The target is a DUF1934 domain-containing protein from Lachnospiraceae.

Target sequence: MKVKMTMHTRQKYDGDLDSFVLEHSGVLMQRGEQFLLSYFQEGVHHGMKLYPTEGRLEIIRNWKEEEKLLYEGGVRWKVDYETEVGVLPLEFDTAEVDFRNVDFSRGQGEIRLYYTLFQFGQKVAETELSIAISPYSE

Starting minibinder sequence: DRNKVKPTRFPYFLLKRLLAYQEAKLKEMIETGESTDEEIEEAIERIEKLKIVLQEMYDYLKENEQ

The two are predicted to dock like this:
Amino acid sequence: MKVKMTMHTRQKYDGDLDSFVLEHSGVLMQRGEQFLLSYFQEGVHHGMKLYPTEGRLEIIRNWKEEEKLLYEGGVRWKVDYETEVGVLPLEFDTAEVDFRNVDFSRGQGEIRLYYTLFQFGQKVAETELSIAISPYSE
Amino acid sequence: DRNKVKPTRFPYFLLKRLLAYQEAKLKEMIETGESTDEEIEEAIERIEKLKIVLQEMYDYLKENEQ
Repeated sequence: MKVKMTMHTRQKYDGDLDSFVLEHSGVLMQRGEQFLLSYFQEGVHHGMKLYPTEGRLEIIRNWKEEEKLLYEGGVRWKVDYETEVGVLPLEFDTAEVDFRNVDFSRGQGEIRLYYTLFQFGQKVAETELSIAISPYSE
Repeated sequence: DRNKVKPTRFPYFLLKRLLAYQEAKLKEMIETGESTDEEIEEAIERIEKLKIVLQEMYDYLKENEQ
């Protein structure tokens, strides 16, 4: 099912508050009780796994399972992000993944995600990410 | 109204922190004497690459503030 997704990010870091919105179209598929959302961001494929019952969200960028981002309330997730200038170790401490007005079988739902990012053992950012999914219409 | 924010600002912030970390590690490697010359050269090259990338990102961010 083709969907529209709007991602609103609010980040607090380095004494500042940043906010931005990204809009994508994607394909939402159902696999049992989980939902798979396939989309492209800046030319790179992203796979999002949605687990509304568990309050869990997973993101795999560029098919790299080893760099999977996992978000689930009370879970501290570590990833080594490879860059052209070295490995960037990051940690995500997720307070909550809140699924709202979910009817993903009809391409509808909202996800609110709250997490703290750590780098080299130090808190560097607090992030609020809101993802709104709706049936694609032009 | 709310228009867009430059996402490259946050990656720039994270890479600046990576540079500081790598420079501290290089200093430690030299002071302890426990690293080979080859390991020290590789660390220096990695830091030089990172500085170039950071300068490019800084230039991009500066040009897009206007």

All structures and outcomes below are computed rather than measured, with each effect judged by comparing predicted interfaces.

## Step 1: R17F/K49N/L50R

In the starting binder, R17F/K49N/L50R gives a predicted loss. Binder R17 hydrogen-bonds to target Q119 and Q122, while K49 and L50, on the binder's second helix, rest against target V85. The variant cannot be placed reliably, so its contacts are unknown. Lost hydrogen bonds or a new charge beside valine could be responsible. The parent sequence, meaning the best design so far, stays as it is.

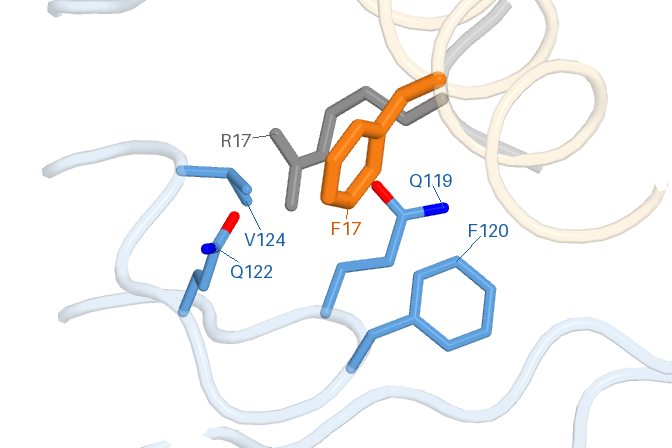
R17F overlaid on the parent's pose, with the old side chain gray, the new one orange and target Q119, F120, Q122 and V124 blue. Here and below, any dashes link polar atoms that lie close in one sampled model; the text follows the consensus of the predictions, so the two can differ.

## Step 2: F10L/L14F/R46F

The mutations F10L/L14F/R46F produce a predicted loss and are dropped. On the binder's first helix, F10 lies against target Q11, Y13, L117 and A125, and L14 meets target L117 and Q119. Binder R46 only grazes target V85. No dependable complex emerges, although shrinking one well-fitted side chain while enlarging its neighbor may spoil the fit.

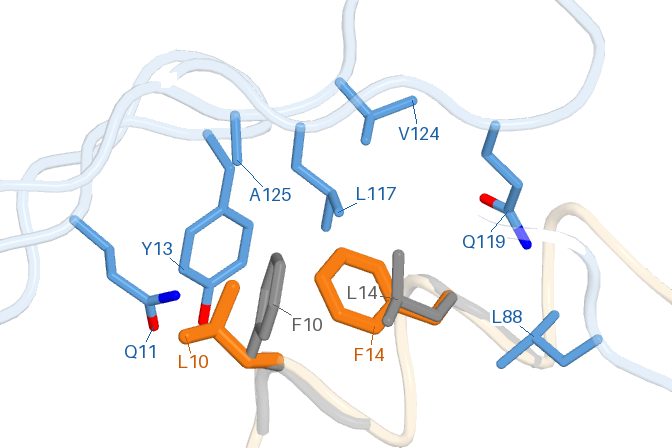
L14F and F10L overlaid on the parent's pose, near target Q11, Y13, L88, L117 and Q119.

## Step 3: F13N/V53Y

A predicted loss follows from F13N/V53Y, so the parent sequence stands. Binder F13 contacts target Y13, D14 and V124, and binder V53 touches target V85. The variant's placement is uncertain. Asparagine gives up a broad nonpolar face and tyrosine may crowd a site suited to valine, but the two effects cannot be separated.

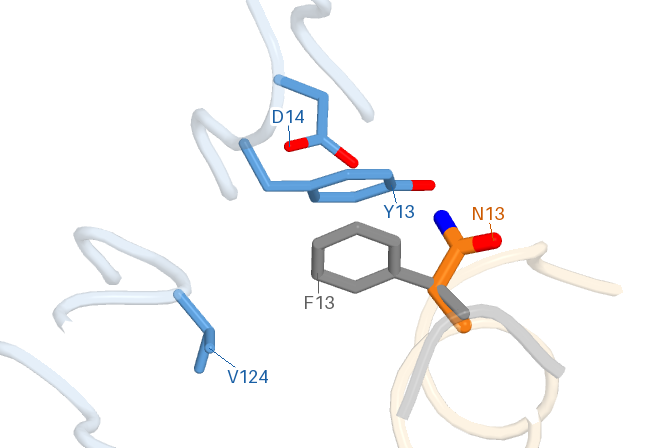
F13N beside target Y13, D14 and V124.

## Step 4: P11K/R17N

The pair P11K/R17N gives a predicted gain and becomes the parent sequence. Neither proline nor lysine at binder position 11 makes a lasting target contact. Binder N17 keeps a hydrogen bond to target Q119 but gives up arginine's contacts with target Q122 and V124. The contacts therefore do not explain the gain. Replacing proline, which lacks a backbone hydrogen-bond donor, may steady the first helix, though neither mutation is tested alone.

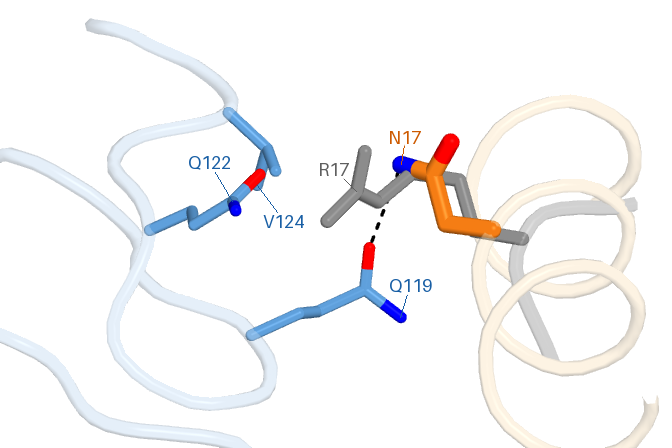
R17N beside target Q119, Q122 and V124.

## Step 5: N3Y

With N3Y, the prediction is essentially unchanged, and the mutation is not kept. This position lies near the start of the binder's first helix, where neither asparagine nor tyrosine consistently reaches the target. An aromatic ring presumably adds little without a surface to lie against.

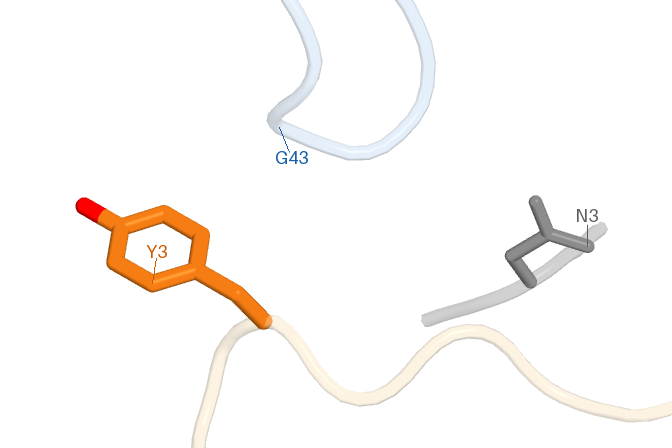
N3Y near target G43, with the parent overlaid on the new pose.

## Step 6: F13I/L18A

Introducing F13I/L18A causes a large predicted loss, and both mutations are discarded. In the parent, F13 covers target Y13, D14 and V124, and L18 sits against target L88 and F120. The variant has no reliable docked arrangement. Both replacements are smaller, which suggests that too little nonpolar surface remains to be buried.

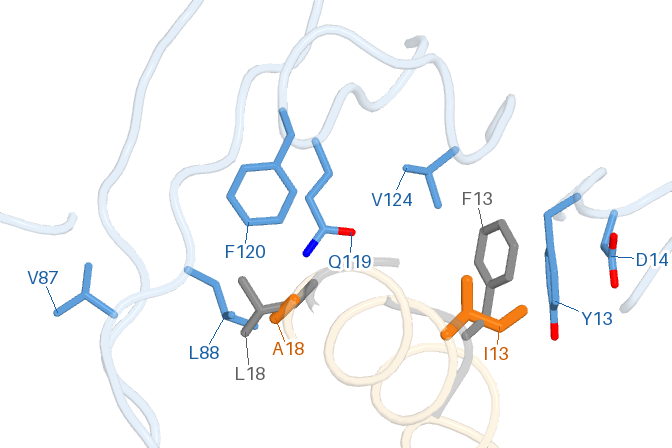
F13I and L18A among target Y13, D14, L88, F120 and V124.

## Step 7: R9F/Y21Q

For R9F/Y21Q the result is a large predicted loss, leaving the parent sequence in place. Binder R9 forms a salt bridge with target D16, and binder Y21 leans on target F120. The variant's contacts cannot be assigned with confidence. Phenylalanine cannot form the charge pair and glutamine has no aromatic ring, so either change could contribute.

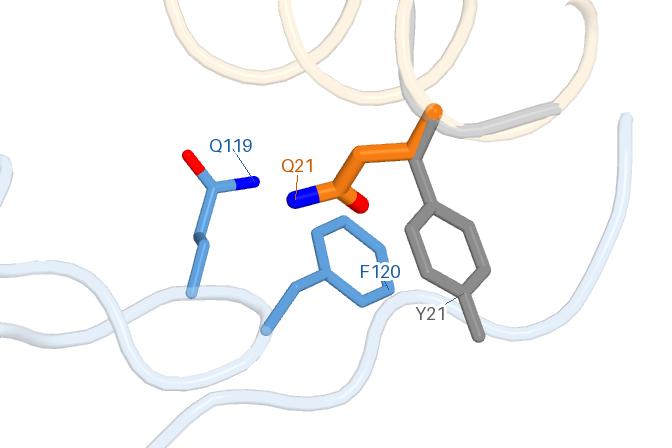
Y21Q overlaid on the parent's pose, beside target Q119 and F120.

## Step 8: D1N/V5I/D59E

The combination D1N/V5I/D59E makes no appreciable predicted difference and is set aside. Binder V5 brushes target E42, whereas the larger I5 settles against target T83. Binder positions 1 and 59 have no persistent target contacts before or after. A new contact does not necessarily improve the interface as a whole.

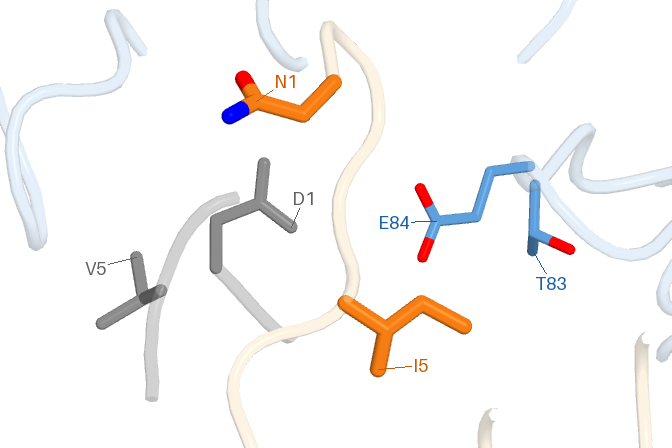
V5I and D1N with target T83 and E84, the parent overlaid on the new pose.

## Step 9: D1L/K49F

D1L/K49F is about neutral in the prediction and is not carried forward. Binder position 1 still has no steady partner. Binder F49 meets target V85 more fully than lysine does, and binder L15 also comes against that valine. These nonpolar pairings are chemically reasonable, and the contacts do not show why they bring no benefit.

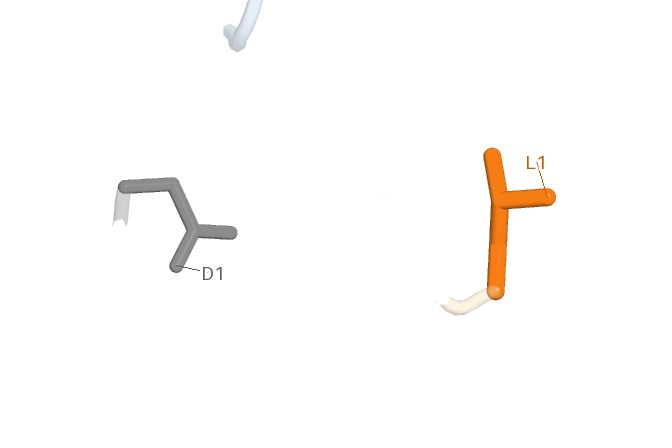
D1L with the parent overlaid on the new pose and no target residue near enough to draw.

## Step 10: P7K

The single mutation P7K yields a predicted gain and enters the parent sequence. Binder P7 has no stable target contact, but K7 lies along target F20 and forms a salt bridge with target E42. Lysine suits this site because it offers both a hydrocarbon stem and a positive tip.

Nearby, binder N3 now touches target L22 and hydrogen-bonds to the backbone of target V21, and binder K6 meets target D18. The salt bridge from binder R9 to target D16 disappears. The gain may reflect the new contacts, a more regular first helix without proline, or both.

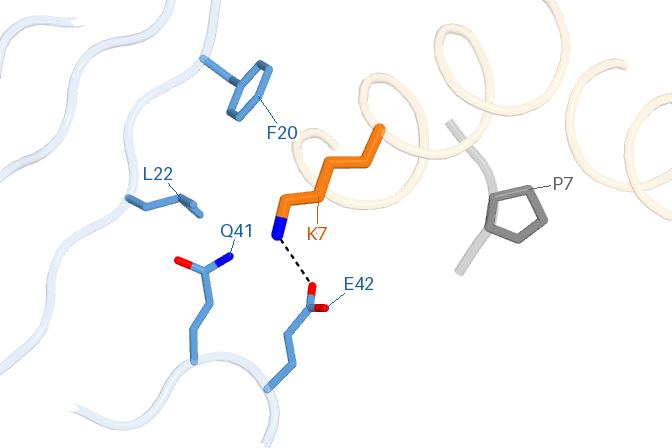
P7K near target F20, L22, Q41 and E42, with the parent overlaid on the new pose.

## Step 11: F10M/F13R

Making F10M/F13R leads to a predicted loss, and the parent is retained. Binder M10 still touches target Y13 but no longer reaches target Q11, L117 or A125. Binder R13 also keeps target Y13 and forms a salt bridge with target D14, while losing target V124.

Elsewhere, binder L14 gains target L90 and V124, binder L15 gains target L88, and binder K6 loses its salt bridge to target D18. The new interactions apparently fail to make up for that bridge and the packing of the aromatic rings.

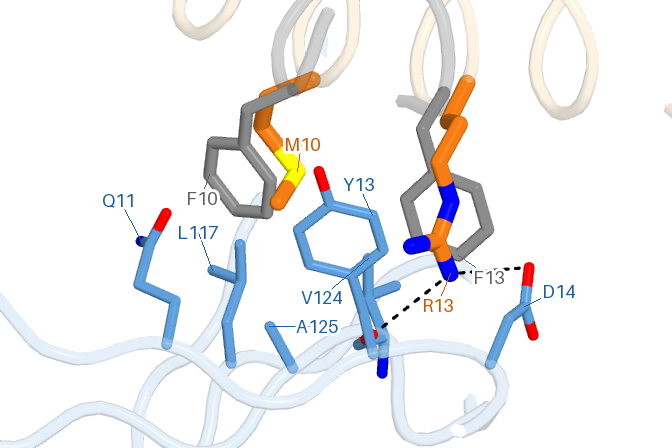
F10M and F13R among target Q11, Y13, D14, L117, V124 and A125.

## Step 12: K7H/F10V

A large predicted loss accompanies K7H/F10V, which is rejected. In the parent, K7 contacts target F20 and pairs with target E42, while F10 spans target Q11, Y13, L117 and A125. The variant cannot be positioned with any certainty. Histidine is mostly uncharged at neutral pH and valine is much shorter than phenylalanine, so both anchor points are probably compromised.

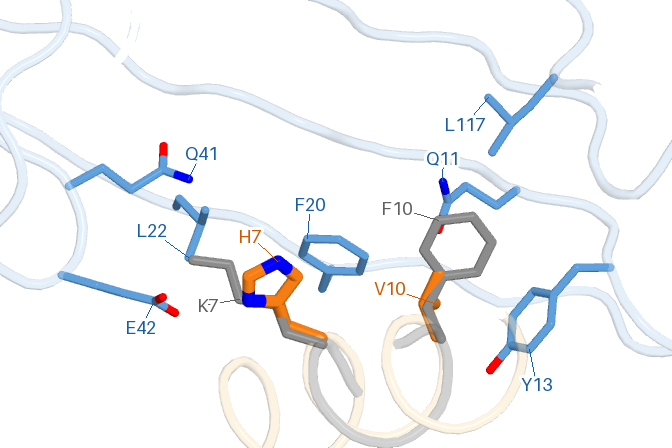
F10V and K7H with target Q11, Y13, F20, E42 and L117.

## Step 13: F13Q

On its own, F13Q gives a predicted loss and is dropped. The binder's phenylalanine contacts target Y13, D14 and V124, whereas glutamine only skims D14. The effect spreads along the helix: binder N3 loses target L22, and binder K6 and K11 lose their salt bridges to target D18 and E84, respectively. The ring may therefore help seat the whole helix.

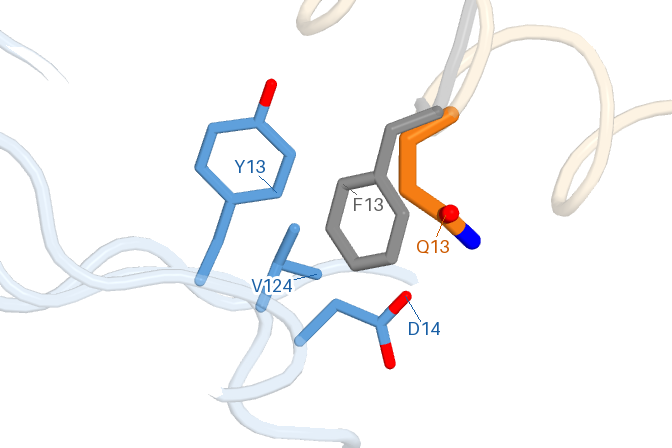
F13Q beside target Y13, D14 and V124.

## Step 14: N3Y/L18W

Together, N3Y/L18W bring a predicted gain and are carried forward. Binder W18 keeps leucine's contacts with target L88 and F120 and extends to target V85, G86 and V87, a nonpolar stretch suited to a broad indole ring. Binder Y3 retains target F20 and L22 and adds target E42, but loses the hydrogen bond to the backbone of target V21.

Binder K11 also comes against target Y81 and T83, while packing is lost between binder K7 and target F20, and between binder L14 and target L88 and Q119. Tryptophan is a tempting explanation, since N3Y is neutral in step 5. However, position 3 has since joined the interface, so either mutation may contribute.

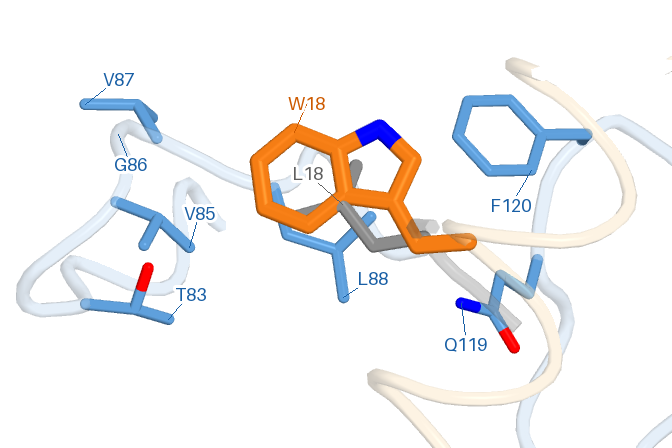
L18W among target V85, G86, V87, L88 and F120.

## Step 15: F13L

The outcome of F13L is a predicted loss, so phenylalanine stays. Binder L13 maintains contact with target Y13 but not with target D14 or V124. Since nonpolar leucine and polar glutamine both fall short, the site appears to favor the size and flat shape of the ring over hydrophobicity alone.

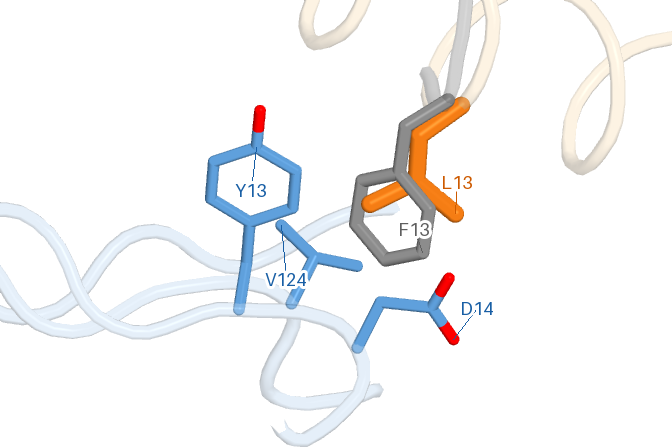
F13L beside target Y13, D14 and V124.

## Step 16: D1N/S35A/R46L

With D1N/S35A/R46L there is a predicted gain, and all three mutations are kept. Binder R46 has no steady contact in the parent, but L46 rests against target V85, as binder L50 now does too. Leucine plausibly gives the second helix a better nonpolar face for this loop. Binder loop positions 1 and 35 make no lasting contact before or after, although indirect contributions cannot be excluded.

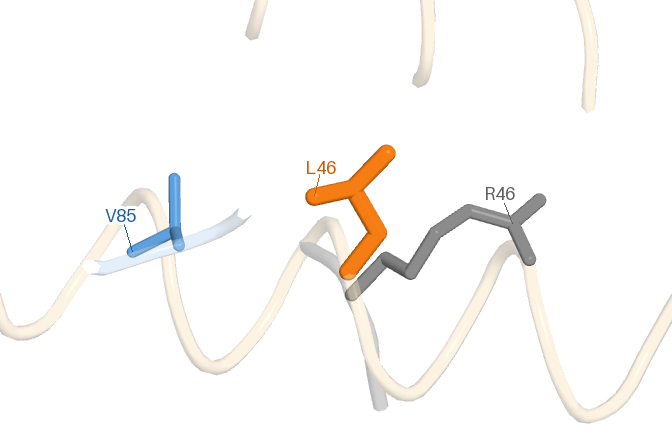
R46L beside target V85.

## The resulting design

The best design overall carries D1N/N3Y/P7K/P11K/R17N/L18W/S35A/R46L. It shows a large predicted gain over the start, and its interface is modelled with confidence.

Final sequence: NRYKVKKTRFKYFLLKNWLAYQEAKLKEMIETGEATDEEIEEAIELIEKLKIVLQEMYDYLKENEQ

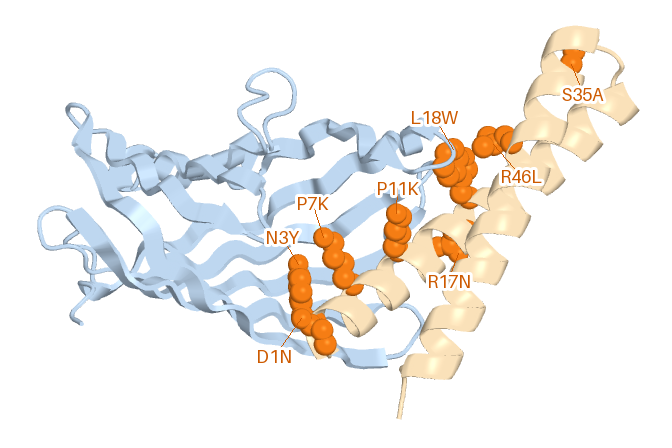
The final complex, with the target pale blue, the binder pale orange and side chains that differ from the start as orange spheres.

## What the predictions favor

The predictions favor a first helix with large aromatic side chains facing the target. Binder F10 fits against target Q11, Y13, L117 and A125, and binder F13 against target Y13, D14 and V124. Binder W18 covers target V85 through L88 and shares target F120 with binder Y21, while binder Y3 lies on target F20 and L22. The evidence is clearest for F13, where single mutations isolate the effect.

Positive side chains complement the surrounding acidic residues. Binder K7, whose benefit is shown alone, pairs with target E42, binder K6 and R9 with target D18, and binder K11 with target E84. A small polar residue, binder N17, hydrogen-bonds to target Q119. On the second helix, binder L46, K49, L50 and V53 form a largely nonpolar surface around target V85.

The predictions argue against replacing binder F10 or F13 and against proline at position 7, and perhaps at 11. Shrinking position 18, or removing R9 and Y21, is also disfavored, though only combined mutations support this. Extra contacts, including a new salt bridge, are no guarantee of better predicted binding, particularly when they come at the cost of aromatic packing.